Side-chain swaps in an antibody against a Cetobacterium DUF3168 protein

The starting design was an antibody Fv with no reliably modelled position on its target, a DUF3168 domain-containing protein from Cetobacterium. All structures and outcomes here are computed predictions, untested by experiment.

Target: MIKEIAKLLNESELGYLASLGYSSEKSEGIFILDTNSQGVTNTSIEDSIQILVQVNDLVMDPYLKAKEISERIISILKEETGAYQVRSRYVGANSTLQIFSINFKIGGVR

Starting design: VH: QVQLQESGPGLVKPSETLSLTCTVSGFSMSNFYLSWIRQPPGKGLEWIGYINSSGNTDFHSPLKSRVTISVDTSKNQFSLKLSSVTAADTAVYYCAKARQMKTPDGYYSAVVFYWGQGTLVTVSS VL: DIQMTQSPSSLSASVGDRVTITCRASENINGLLAWYQQKQGKAPKLLLYAAYFERDGVPSRFSGSGSGTDYTLTISSLQPEDFATYFCQHHSNSRWTFGQGTKLEIK

H: and L: mark the binder's heavy and light chains, each numbered sequentially; unprefixed residues belong to the target. Each swap was made on the running best and compared with it.

The first step, H:p.Asn52Asp, put a negative charge in CDR-H2, where the asparagine had no assignable contacts. Predicted binding was essentially unchanged. The placement stayed uncertain, and the swap was left behind.

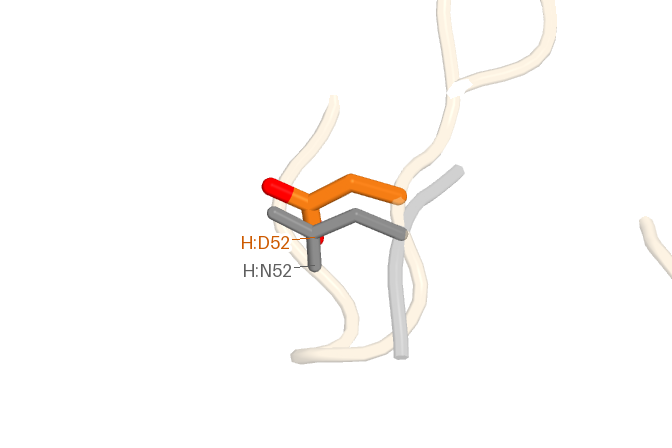
H:p.Asn52Asp, with no target residue near enough to draw; close-ups show old side chains in gray, new ones in orange and target residues in blue. The close-ups each come from a single predicted structure, whose polar contacts are dashed; only those that persist from model to model count as bonds in the text.

In CDR-H3, H:p.Met101Leu replaced a flexible methionine, its partners unknown, with a branched side chain. The variant was a poorer predicted binder. It also lacked a dependable pose, so contacts could not explain the loss.

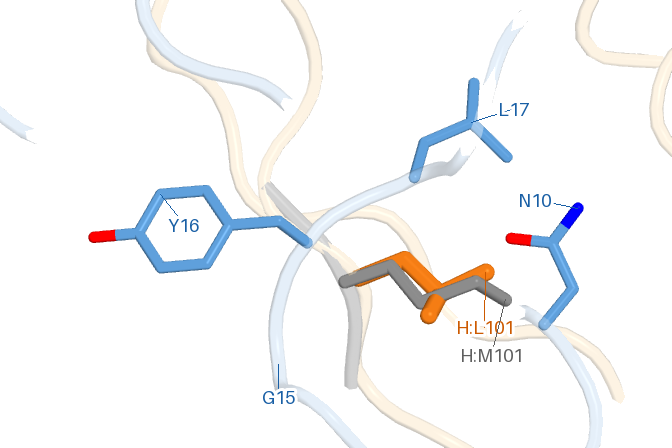
H:p.Met101Leu with target Asn10, Gly15, Tyr16 and Leu17.

Next door, H:p.Lys102Ile exchanged a lysine, likewise without established contacts, for a hydrophobic residue. This was expected to reduce affinity. No clear interface emerged, though the lysine's charge or reach may have mattered.

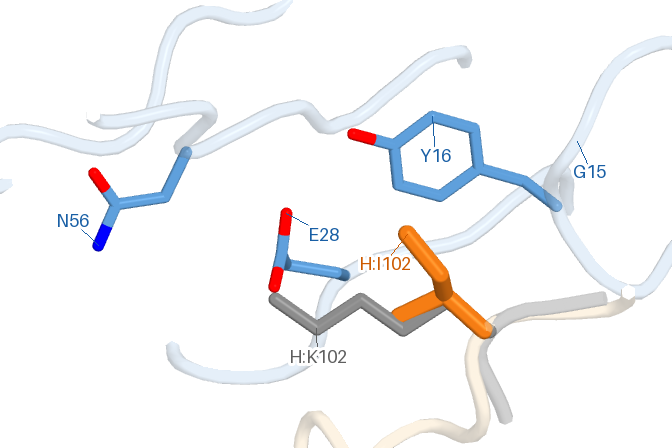
H:p.Lys102Ile with target Gly15, Tyr16, Glu28 and Asn56.

H:p.Lys102Arg kept that positive charge but carried it on a broad guanidinium group. Predicted binding was weaker, and the pose remained unresolved. Charge alone apparently could not substitute for lysine.

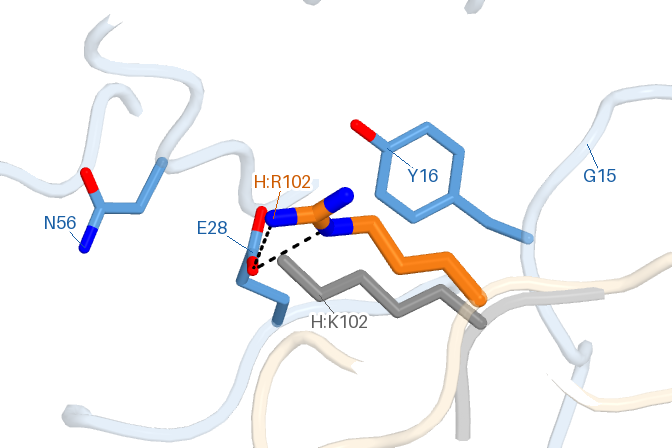
H:p.Lys102Arg with target Gly15, Tyr16, Glu28 and Asn56.

L:p.Phe53Tyr added a hydroxyl to a CDR-L2 ring whose contacts were undetermined. Expected affinity stayed about level. The antibody still had no settled position, and the starting design remained the running best.

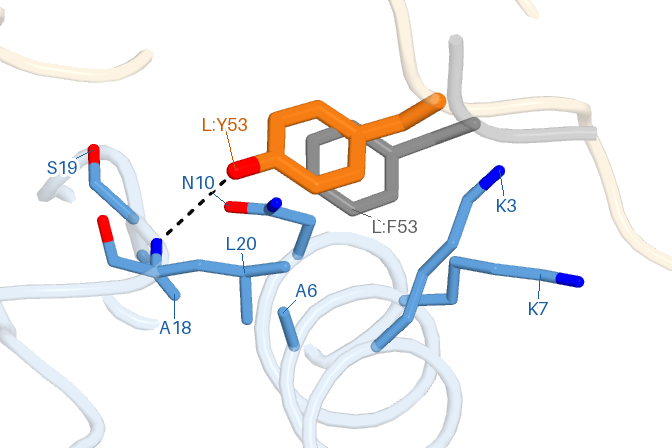
L:p.Phe53Tyr with target Lys3, Lys7, Asn10, Ser19 and their neighbours.

H:p.Ser109Ala removed a hydroxyl from CDR-H3, again at a residue with no known partner. The result was a better predicted binder and became the running best. The complex now had a credible pose, yet the alanine made no lasting contact with the target. Its effect was presumably indirect, perhaps through the shape of the loop.

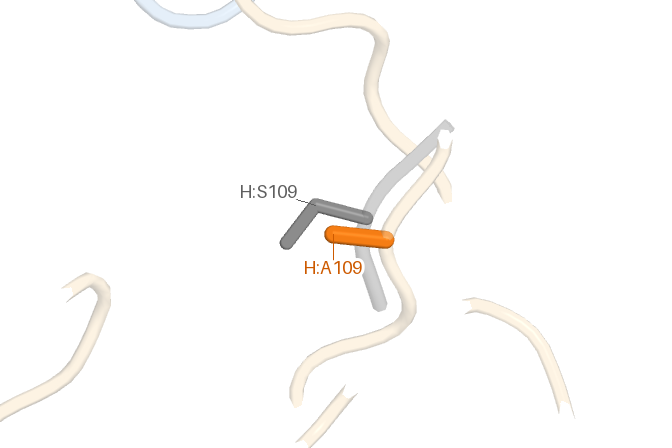
H:p.Ser109Ala, with no target residue close enough to show.

The following step was H:p.Lys102Phe. In the new running best, the lysine formed backbone-to-backbone hydrogen bonds with Gly15 and Leu17, lay against Tyr16 and Glu28, and made a salt bridge to Glu28. With phenylalanine, predicted binding was far weaker. The pose became unreliable, probably because a rigid, neutral ring could neither follow the lysine's path nor pair with the glutamate.

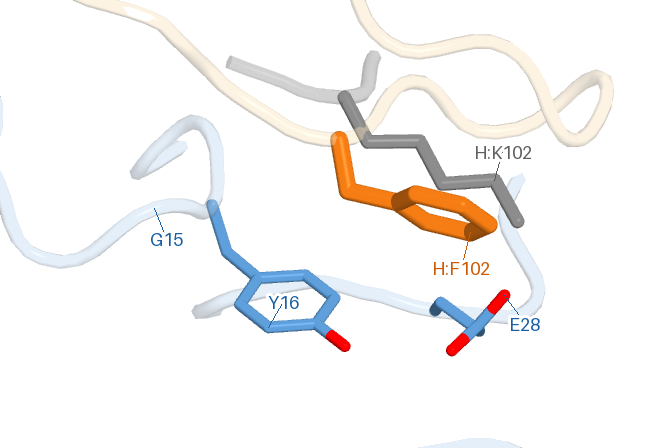
H:p.Lys102Phe with target Gly15, Tyr16 and Glu28.

L:p.Tyr49Thr shortened a framework tyrosine that only grazed Asn10 and Leu17. The variant was expected to be a much weaker binder. It could no longer be placed with confidence, suggesting that the tyrosine did more than its faint contacts implied.

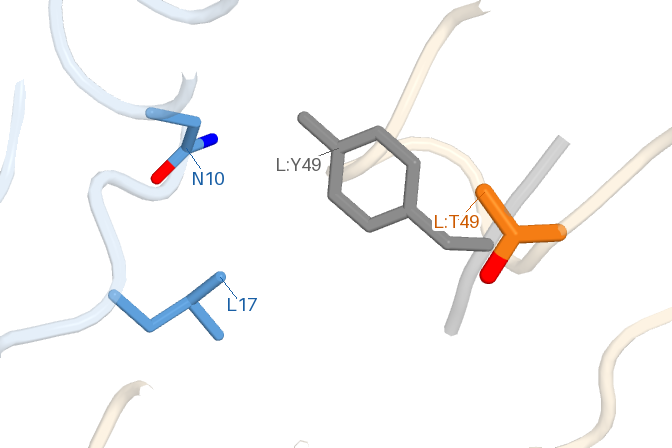
L:p.Tyr49Thr with target Asn10 and Leu17.

L:p.Tyr49Met offered a longer, hydrophobic replacement for the same lightly touching ring. Predicted affinity fell sharply. No trustworthy pose survived, so hydrophobic length seemed insufficient.

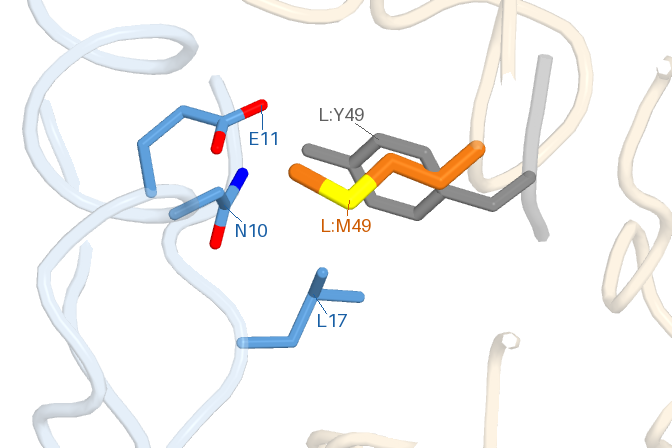
L:p.Tyr49Met with target Asn10, Glu11 and Leu17.

L:p.Tyr49Lys put a positive charge where the ring had brushed Asn10 and Leu17. This made a much poorer predicted binder, again without a defined interface. All three replacements lacked the ring and its phenolic hydroxyl, which may have supported the neighbouring loops; the contacts alone did not account for such large losses.

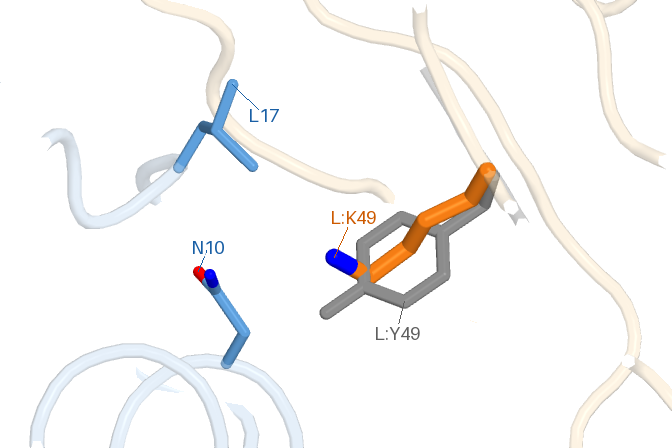
L:p.Tyr49Lys, laid onto the earlier design's pose, with target Asn10 and Leu17.

Back in CDR-H3, H:p.Arg99Phe replaced an arginine that rested against Glu11 and Glu13, hydrogen-bonded to the Glu11 backbone and formed a salt bridge with Glu13. The swap was expected to enhance affinity greatly and joined H:Ala109 in the running best. The phenylalanine still lay against both glutamates, without the polar bonds. Elsewhere, L:Ala50 met Leu17, L:Phe53 met Lys3, and L:Tyr52 gained a backbone hydrogen bond with Lys3. H:Pro104 left Leu17, and L:Asp56 was no longer near the like-charged Glu4. The ring probably suited the glutamates' methylene groups and let the light chain seat better, outweighing the lost salt bridge.

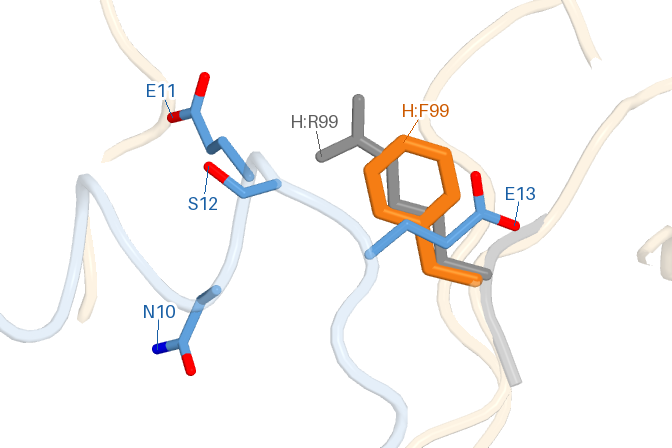
H:p.Arg99Phe with target Asn10, Glu11, Ser12 and Glu13.

H:p.Met101Phe came next, at a methionine now nestled against Asn10, Tyr16 and Leu17. Predicted binding was stronger, and this swap was carried forward too. The ring kept Tyr16 and Leu17 but not Asn10. H:Phe113 reached Glu13, and L:Asp56 settled against Lys7 and Glu11, while H:Phe99 lost Glu11 and L:Tyr49 lost the packing and hydrogen bond it had by then made with Asn10. A broad aromatic face likely suited this hydrophobic patch. Leucine's earlier result, though on a different background, suggested that hydrophobicity alone was not enough.

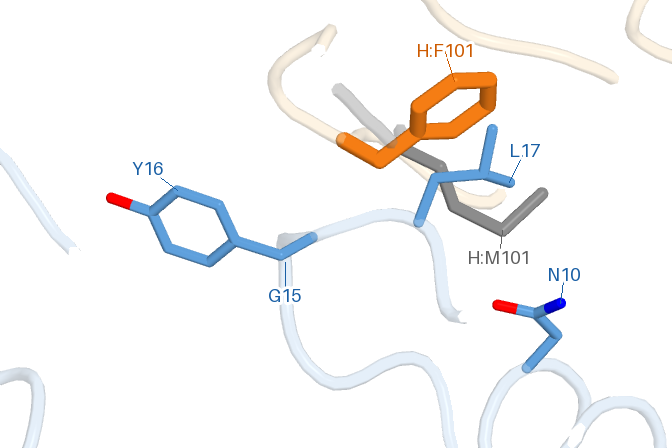
H:p.Met101Phe with target Asn10, Gly15, Tyr16 and Leu17.

H:p.Lys102Asp reversed the charge of the lysine, which still bonded to the Gly15 backbone, touched Tyr16 and paired with Glu28. The variant was a far poorer predicted binder. Aspartate retained Gly15 and Tyr16 but gave up Glu28 for a salt bridge with Lys65. H:Phe113 lost Glu13, L:Phe53 lost Leu17, and the bridge from L:Arg55 to Glu11 broke; new packing by H:Phe99, L:Tyr49 and L:Ala50 did not compensate. Taken with isoleucine, arginine and phenylalanine, this suggested that reaching Glu28 properly required both lysine's charge and its slender shape.

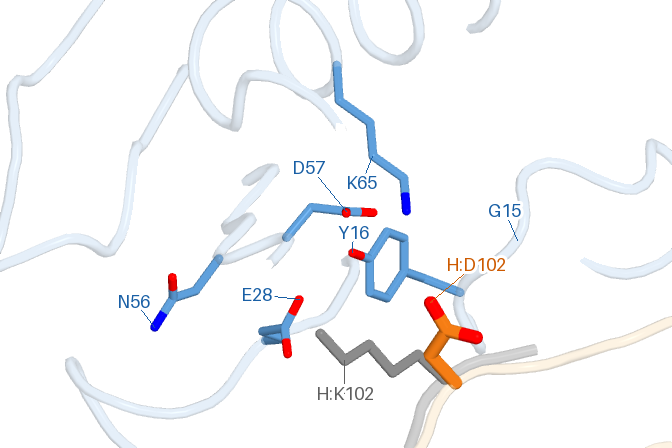
H:p.Lys102Asp with target Gly15, Tyr16, Glu28 and Lys65.

H:p.Tyr114Val trimmed a tyrosine at the end of CDR-H3 that just skimmed Glu13. Predicted binding hardly moved, and the running best stood. Valine had no persistent target contact, and L:Asp56 no longer sat close to the like charge of Glu11. The position seemed peripheral.

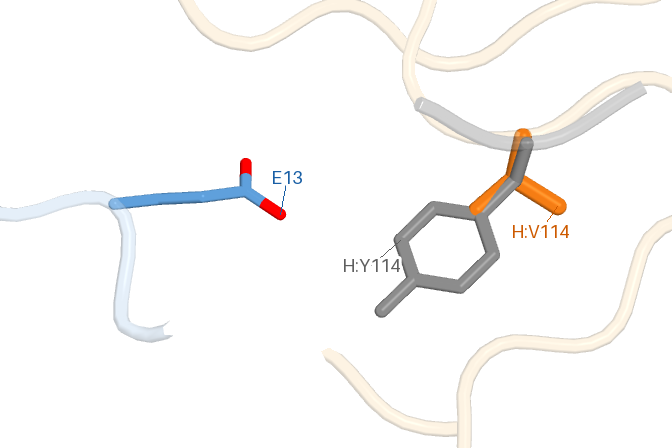
H:p.Tyr114Val with target Glu13.

H:p.Pro104Tyr placed a large ring in CDR-H3 where proline had made glancing contact with Ser27 and Glu28. It was expected to reduce affinity substantially and was not kept. The tyrosine leaned on Lys26, while L:Asp56 lost its packing against Lys7. Proline's constrained backbone may have held the loop in shape near H:Lys102, or the tyrosine may have been too bulky.

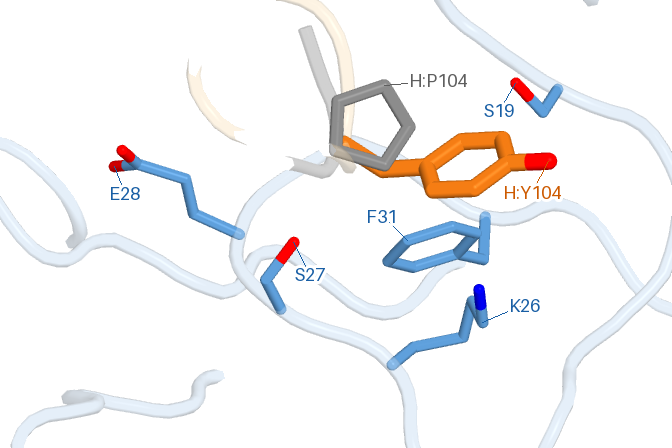
H:p.Pro104Tyr with target Lys26, Ser27 and Glu28.

The overall best was therefore H:p.Arg99Phe + H:p.Met101Phe + H:p.Ser109Ala. It had a confidently modelled interface and was expected to be a far stronger binder than the start.

Final design: VH: QVQLQESGPGLVKPSETLSLTCTVSGFSMSNFYLSWIRQPPGKGLEWIGYINSSGNTDFHSPLKSRVTISVDTSKNQFSLKLSSVTAADTAVYYCAKAFQFKTPDGYYAAVVFYWGQGTLVTVSS VL: DIQMTQSPSSLSASVGDRVTITCRASENINGLLAWYQQKQGKAPKLLLYAAYFERDGVPSRFSGSGSGTDYTLTISSLQPEDFATYFCQHHSNSRWTFGQGTKLEIK

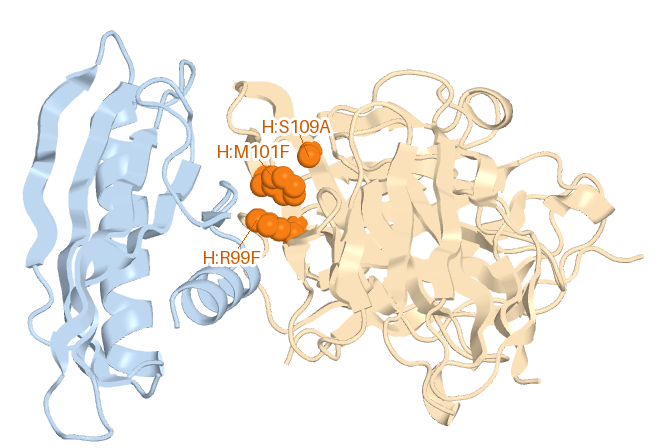
The whole final complex, with the target pale blue, the binder pale orange and the changed side chains as orange spheres.

For this target, the predictions favored a CDR-H3 laid along the loop from Glu13 to Leu17. They preferred phenylalanine at H:99 against Asn10 and Glu13, phenylalanine at H:101 over Tyr16 and Leu17, and lysine at H:102, bonding to the Gly15 backbone and pairing with Glu28. Alanine was preferable to serine at H:109, without any steady contact.

Other parts of the modelled interface were not tested by removal. H:Lys97 paired with Glu13, H:Phe113 covered Glu11 and Glu13, and L:Phe53 lay on Leu17 and Ser19. Along the target helix, L:Glu54 paired with Lys3 and Lys7, and L:Arg55 with Glu11, while L:Asp56 packed against Lys7 and made a backbone hydrogen bond with Glu11 despite their like charges.

The predictions argued against leucine at H:101, tyrosine at H:104, and every tested replacement of H:Lys102 or L:Tyr49. They favored keeping L:Tyr49 and H:Pro104 even though both touched the target only lightly.